# Shaping a nanobody against a Luteimonas zinc-finger protein

The target is a zinc-finger-containing protein from Luteimonas, or possibly one domain of it. The site combines a cysteine-rich loop near the N-terminus with loop and helix residues near the C-terminus.

Target sequence: MRLRRRRRPVRTRRERERAIPRVACPYCCRPAALLHSQSRGYPYPANWGPAWKCATCDACIRCYAGSERPLGSLANAETREWRRRAHAALDAFWRDGGMSRSAAYRWMAKAMGLTKAEAHIGRMDPEACRQLIELIGRRER

Starting nanobody: QVQLVESGGGLVQAGGSLRLSCAASGFTLRFNVMYWYRQAPGKEREWVAAISGYGGRTEYADSVKGRFTISRDNAKNTVYLQMNSLKPEDTAVYYCYVNFLGPYWGQGTQVTVSA

Computed backbone of the complex, before any changes:
Amino acid sequence: MRLRRRRRPVRTRRERERAIPRVACPYCCRPAALLHSQSRGYPYPANWGPAWKCATCDACIRCYAGSERPLGSLANAETREWRRRAHAALDAFWRDGGMSRSAAYRWMAKAMGLTKAEAHIGRMDPEACRQLIELIGRRER
Amino acid sequence: QVQLVESGGGLVQAGGSLRLSCAASGFTLRFNVMYWYRQAPGKEREWVAAISGYGGRTEYADSVKGRFTISRDNAKNTVYLQMNSLKPEDTAVYYCYVNFLGPYWGQGTQVTVSA
């Protein structure tokens, strides 16, 4: 079945601001704010580029270089710490295991029941990060 | 491929209830904020409810607070909208929405509330 293309509405500024968020906070569901290094509340060192932030939830995420596209989902401090640990574990796993980085990511996707597009530590919550670390620790050789 | 399929709409008298479902495929509901929107004839599409990717946090438009409940079942990869105390002004096409590496909408399901 072929889906019908959505109508693009002509709206006031206020209606556009209440429409579909470009990036949502995964904690409160409200739109995140796009910040630049000069913006009030910018959460990174000045040379790290644009960021998305939810001030209410104290959650943030960086963007790809030269872009407003987020690297993943917004993360509060707990989620950021778990993502750091998960990255470290995965990096050690493929470096020490004699596999390519891409092979490690394919393994991660399969082991966690995620699609290739979903298999991204930058989108994981703390429980998913914990699961990944545990799975890596169980990889008997 | 990401796909959202709504169901459960229909004709109901004012004061009645309906439960809408949004079956998702091509991505896991886990980690993603899921939304319900609606569009009444002659009006702009408006946000109705949202549920967080984790923690179960829910948010509602003022016009539906206390009457509508959004929920999810991650095992069935399905989001629900329980609509109680329905009013004629709730008449609309209801859409499920997710932004997962880009925007995705379902085809919508019609809800008609008669006086």

Numbering is sequential along each chain, without an antibody numbering scheme. Nothing here is measured: all structures and effects on binding are computed. Each variant is compared with the parent sequence, the best design up to that point.

## 1. CDR1 position 35

Can you tell me, please, whether predicted binding gets worse or better with Tyr35Asn?

Most likely neither. The binder's tyrosine lies against target Pro21 and hydrogen-bonds to the backbone of target Cys29. The shorter asparagine makes no lasting contact, so the contacts leave this tolerance unexplained. Tyr35 stays.

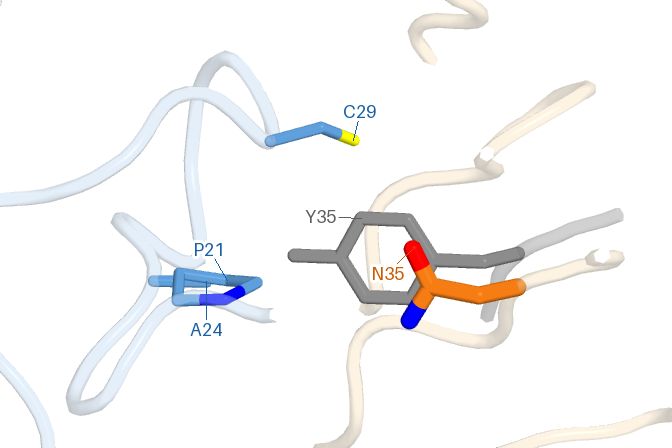
Tyr35Asn near target Pro21, Ala24 and Cys29, with the old side chain gray, the new one orange and target residues blue. Here and below, any dashes link polar atoms that lie close in one sampled model; the description keeps to bonds found in a majority of the models.

## 2. CDR3 position 99

Would you kindly let me know whether Asn99Glu is predicted to improve on the parent sequence?

Yes, an improvement, and it is carried forward. Asparagine hydrogen-bonds to the backbone of target Arg22, whereas glutamate rests against that residue. A negative charge may suit this arginine-rich stretch, although no salt bridge appears. Binder Tyr97 also gains a hydrogen bond to the backbone of target Pro21, while binder Arg30 loses its salt bridge to target Asp125.

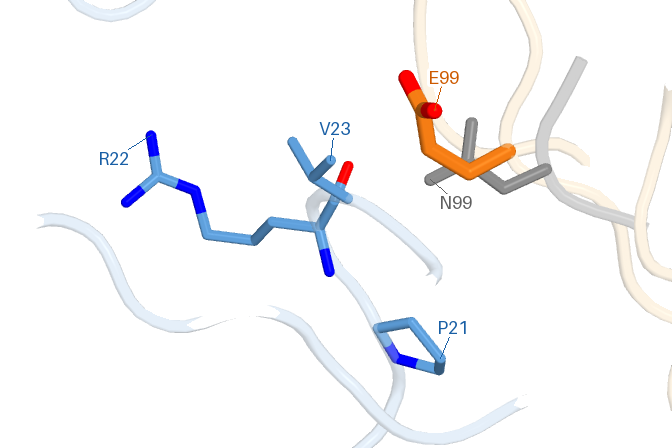
Asn99Glu beside target Pro21, Arg22 and Val23.

## 3. Positions 30, 50 and 97

I would be grateful to learn whether Arg30Lys, Ala50Val and Tyr97Ile together are expected to keep, gain or lose binding.

They are likely to lose a great deal, and are dropped. In CDR1, lysine gives up arginine's contacts with target Ala128 and Gln131. In CDR2, valine still meets target Cys29. In CDR3, isoleucine touches target Pro21 but lacks tyrosine's hydrogen bond and its packing with target Ile20. The binder shifts position, and no single change can be blamed.

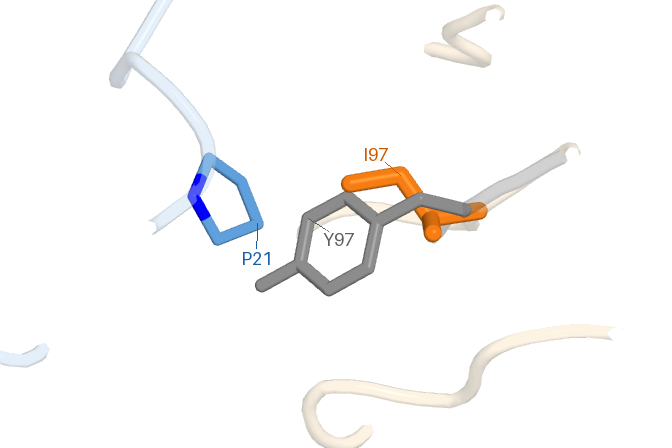
Tyr97Ile at target Pro21, with the old binder laid onto the new pose.

## 4. Positions 30, 31 and 50

Do Arg30Asp, Phe31Leu and Ala50Gln strengthen the binder's modelled hold?

No, predicted binding gets much weaker, and the variant cannot be placed reliably. In the parent sequence, Phe31 of CDR1 sits against target Leu114, Met124 and Ala128. Leucine might fill that patch poorly, aspartate might repel target Asp125, or glutamine might crowd target Cys29. None is kept.

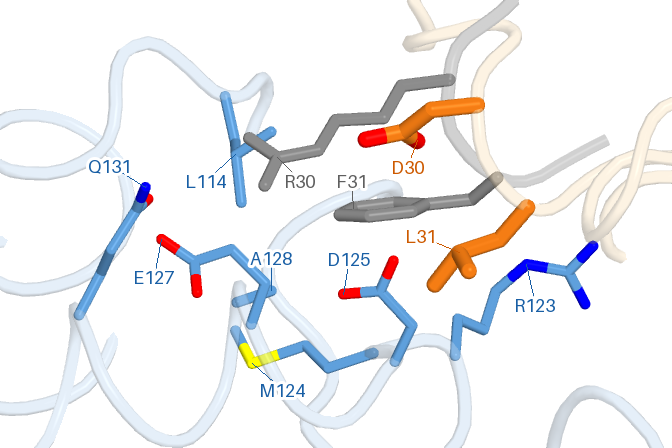
Phe31Leu and Arg30Asp near target Leu114, Met124, Asp125, Ala128 and Gln131.

## 5. Positions 27, 33 and 52

Is binding expected to get worse or better with Phe27Leu, Val33Ser and Ser52Arg?

Far worse, most likely, with no dependable arrangement of the complex. Ordinarily, binder Phe27 touches target Glu118, Val33 nestles against target Ala24, Pro26 and Cys29, and Ser52 hydrogen-bonds to the backbone of target Pro26. Lost hydrophobic packing or an oversized arginine could be responsible. The parent sequence stands.

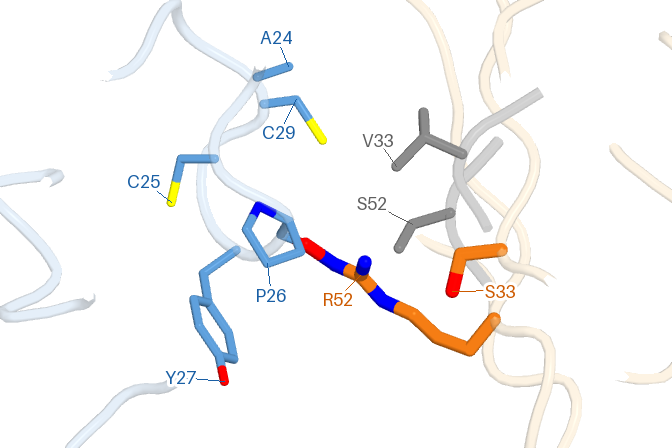
Val33Ser and Ser52Arg by target Ala24, Pro26, Tyr27 and Cys29.

## 6. CDR1 position 35

Is Tyr35Asn predicted to improve on the parent sequence that carries Glu99?

No, a step backward, so tyrosine remains. It now packs with target Pro21, Ala24 and Cys29 as well as making its hydrogen bond. Asparagine keeps none of this, and the binder moves. The broader packing may explain why a previously harmless change now has a cost.

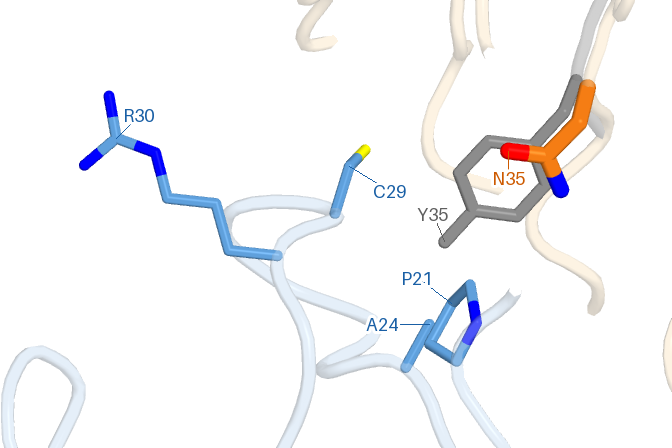
Tyr35Asn near target Pro21, Ala24, Cys29 and Arg30.

## 7. Positions 30, 33 and 50

Are Arg30His, Val33Ile and Ala50Leu expected to keep, gain or lose binding?

They are likely to lose it heavily, and are discarded. No trustworthy placement emerges. Binder Val33 and Ala50 both touch target Cys29, so enlarging them may overfill the space, while histidine may not reach target Gln131 as arginine does. These effects cannot be separated.

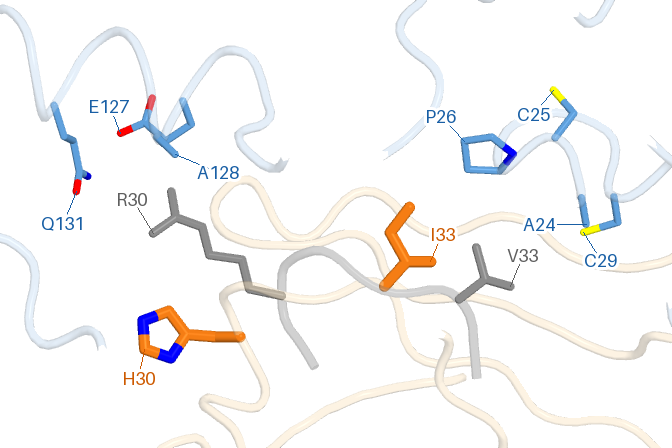
Val33Ile and Arg30His near target Ala24, Pro26, Cys29, Ala128 and Gln131.

## 8. CDR1 position 27

Does Phe27His strengthen predicted binding?

No, it is expected to become much weaker, and Phe27 stays. Phenylalanine leans on target Glu118, while histidine only grazes target Ala117. Binder Glu99 also leaves target Arg22. A more polar ring may unsettle CDR1, though the contacts hardly explain so large an effect.

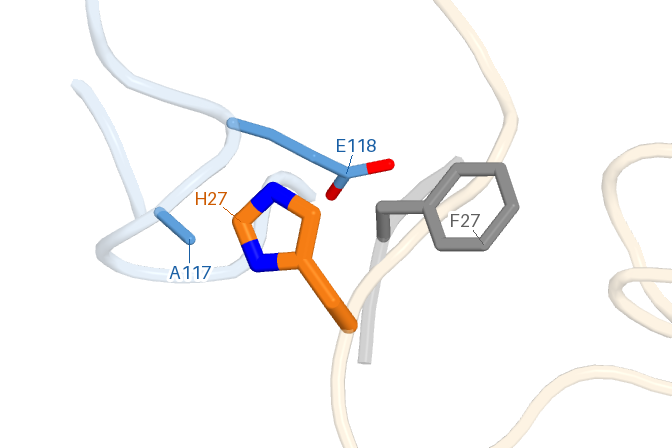
Phe27His beside target Ala117 and Glu118.

## 9. CDR2 position 54

Can you tell me whether modelled binding gets worse or better with Tyr54Phe?

Better, most likely, and this becomes the parent sequence. Removing the hydroxyl sacrifices a hydrogen bond to target Ser73, but the ring keeps target Pro26, Tyr27 and Asp125 and adds Met124. The backbones of binder Gly53 and Phe54 now hydrogen-bond to that of target Pro26, replacing the bond from binder Ser52. A nonpolar ring seems to settle more snugly here.

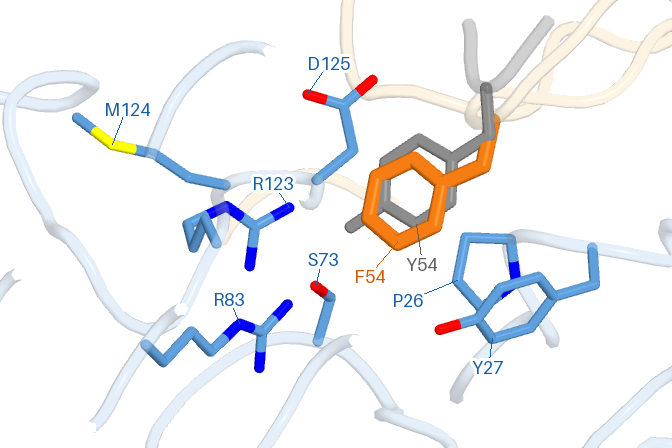
Tyr54Phe among target Pro26, Tyr27, Ser73, Met124 and Asp125.

## 10. CDR2 position 55

Would you let me know whether Gly55Thr is a predicted improvement?

No, a step backward, and it is set aside. Glycine has no regular target contact, and threonine adds packing with target Tyr27. However, binder Gly53 loses its backbone bond to target Pro26, and the bond from binder Ser52 returns. In this setting, threonine may disturb the loop's fit.

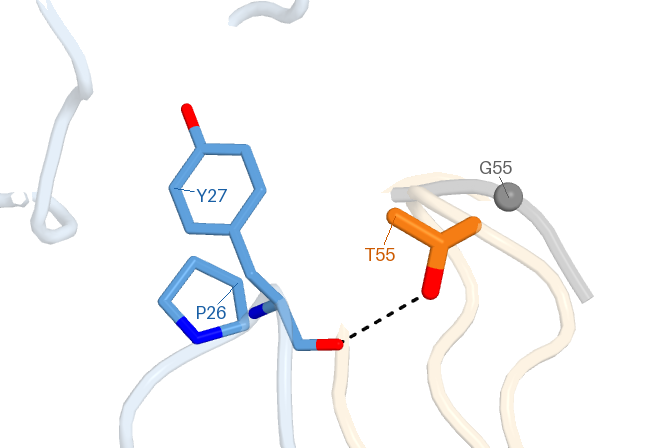
Gly55Thr next to target Pro26 and Tyr27.

## 11. CDR1 position 31

I would be glad to learn whether Phe31His is expected to keep, gain or lose binding.

It is likely to lose much of it, so Phe31 remains. Histidine trades packing against target Leu114, Met124 and Ala128 for contact and a hydrogen bond with target Asp125. Binder Phe54 also loses target Met124. The polar bond apparently cannot repay that hydrophobic contact.

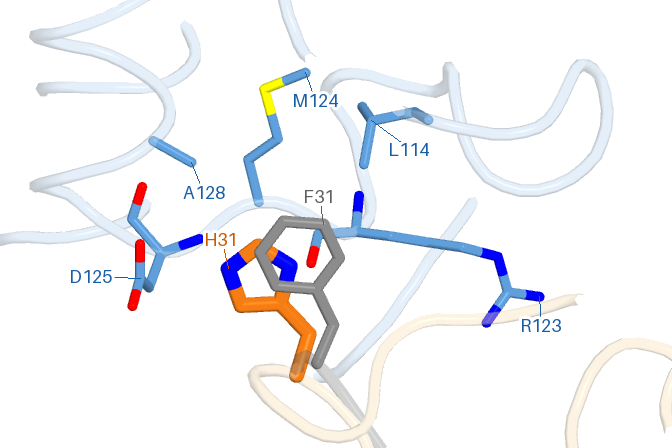
Phe31His near target Leu114, Met124, Asp125 and Ala128.

## 12. CDR1 position 33

Does Val33Arg strengthen the predicted hold on the target?

No, modelled binding gets far weaker, with no credible docking, and valine is retained. It fits against target Ala24, Pro26 and Cys29, a compact nonpolar surface that probably cannot accommodate a long, charged side chain.

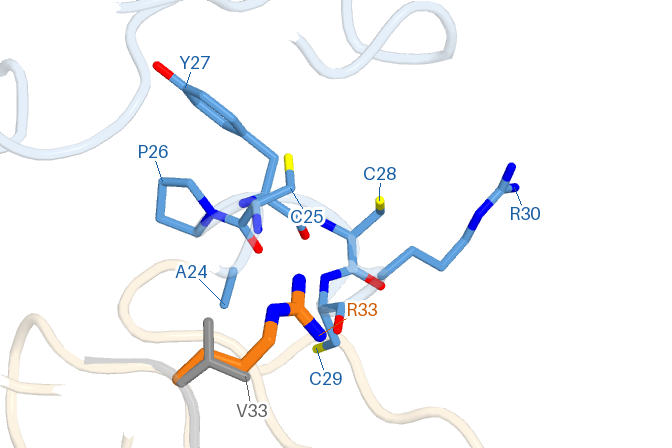
Val33Arg laid onto the earlier design's pose, near target Ala24, Pro26 and Cys29.

## 13. Positions 29, 52 and 55

Is binding predicted to get worse or better with Leu29Val, Ser52Ala and Gly55Thr?

Better, most likely, and all three are carried forward. Neither leucine nor valine at CDR1 position 29 steadily touches the target. In CDR2, alanine packs with target Tyr27 and Cys28, where serine only brushes the loop. Threonine both touches target Tyr27 and hydrogen-bonds to its backbone. Binder Arg30 trades target Gln131 for a salt bridge to Asp125, and binder Phe31 leaves target Leu114. Since Gly55Thr alone is unfavorable, its effect seems to depend on its companions, but none can be credited individually.

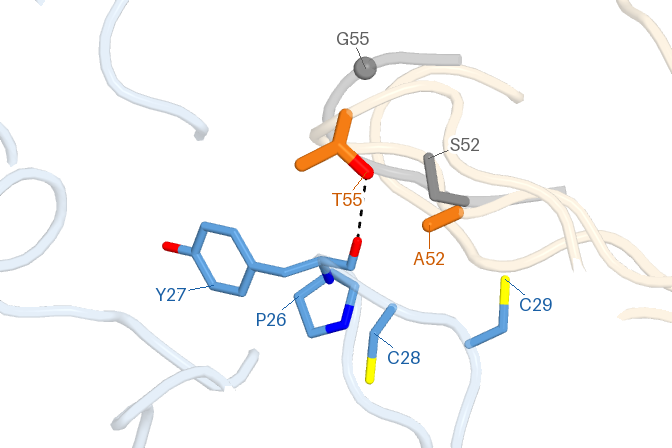
Ser52Ala and Gly55Thr along target Pro26, Tyr27, Cys28 and Cys29.

## 14. CDR1 position 27

Is Phe27Leu predicted to improve on the parent sequence?

No, they are roughly equal, and Phe27 stays. Both side chains merely skim target Glu118. Given the earlier histidine result, hydrophobic character may matter more than a ring, although the parent sequences differ.

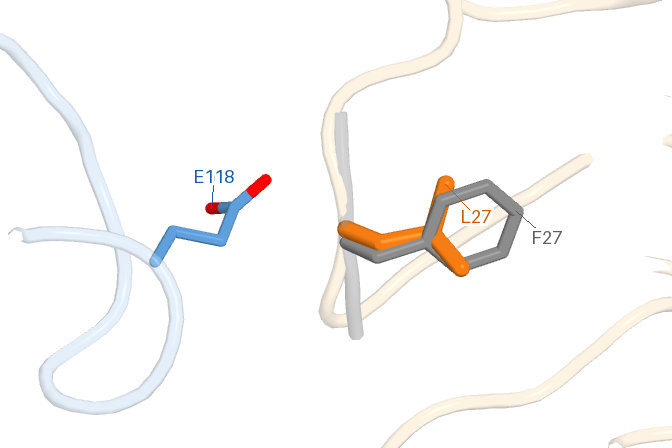
Phe27Leu near target Glu118.

## 15. CDR1 position 31

Is Phe31His, made in the present parent sequence, expected to keep, gain or lose binding?

It is likely to keep it, and the parent sequence is unchanged. Phenylalanine now touches target Asp125 and Ala128, while histidine packs with Met124 and Asp125 and hydrogen-bonds to the latter. With phenylalanine already away from target Leu114 and Met124, there may be less to lose than before.

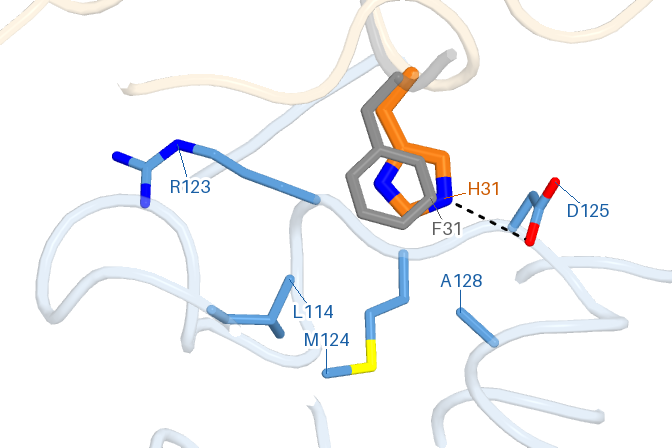
Phe31His beside target Met124, Asp125 and Ala128.

## 16. CDR2 position 53

Does Gly53Ile strengthen modelled binding?

No, it is predicted to get much weaker, and glycine stays. Its backbone bond with target Pro26 disappears, and isoleucine finds no stable contact. The binder shifts, taking its Ala52 off target Tyr27 and Cys28. The loop probably needs glycine's small size or flexibility.

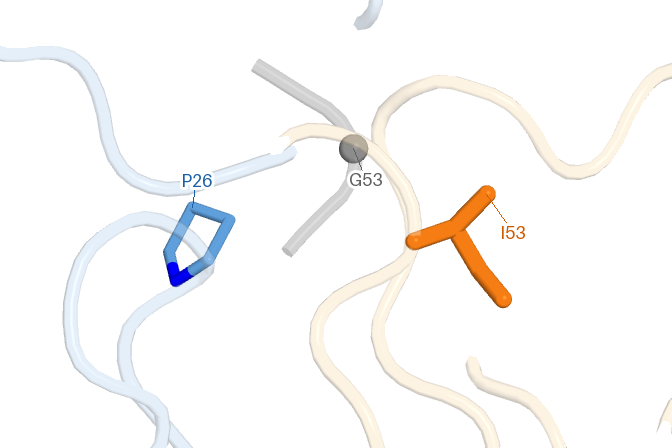
Gly53Ile next to target Pro26.

## 17. CDR2 position 57

Can you tell me, please, whether predicted binding gets worse or better with Arg57Met?

Most likely neither, so Arg57 is kept. Both residues make only glancing contact around target Tyr27 and Cys29, suggesting that the charge contributes little.

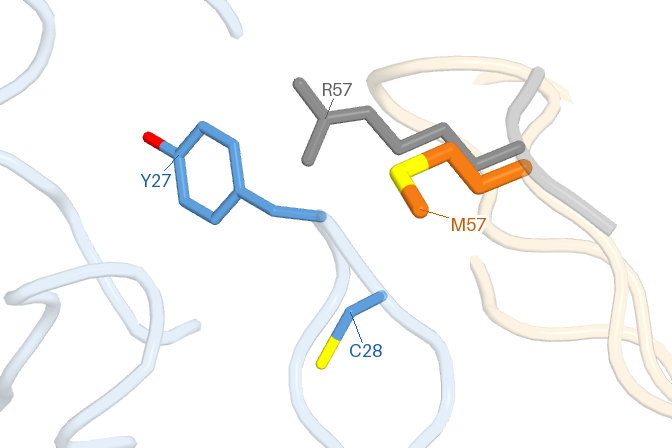
Arg57Met near target Tyr27 and Cys28.

## What this target wants from a binder

The best design is variant 13, carrying Leu29Val, Ser52Ala, Tyr54Phe, Gly55Thr and Asn99Glu. It is predicted to bind far better than the starting nanobody, with a confidently modelled interface.

Final sequence: QVQLVESGGGLVQAGGSLRLSCAASGFTVRFNVMYWYRQAPGKEREWVAAIAGFTGRTEYADSVKGRFTISRDNAKNTVYLQMNSLKPEDTAVYYCYVEFLGPYWGQGTQVTVSA

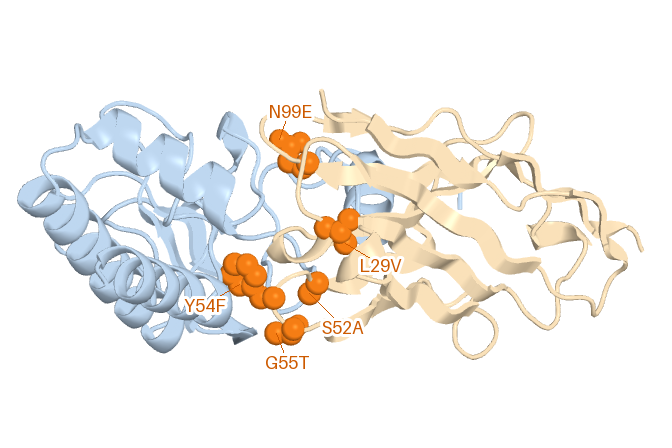
The final complex, with the target pale blue, the binder pale orange and side chains that differ from the start as orange spheres.

The predictions favor a close fit around the target's cysteine-rich loop. Compact binder residues Val33, Ala50 and Ala52 cover it, Gly53 and Phe54 bond to the backbone of target Pro26, and Phe54's nonpolar ring reaches across to target Met124. Thr55 bonds to the backbone of target Tyr27, but is favored only alongside Val29 and Ala52.

Around this core, binder Tyr37, Tyr97 and Trp105 cover target Ile20, and Tyr35 meets target Pro21. On the other side, binder Thr28 hydrogen-bonds to target Glu118, Phe100 packs with target Ala117 and Glu118, and Arg30 pairs with target Asp125. These roles rest mostly on modelled contacts. Glutamate is favored over asparagine at binder position 99, despite having no steady contact in the final complex.

The predictions argue against arginine at binder position 33, bulk at 53 and histidine at 27. Aromatic Phe31 and Tyr35 are the safer choices, since their replacements are tolerated in one parent sequence and costly in another.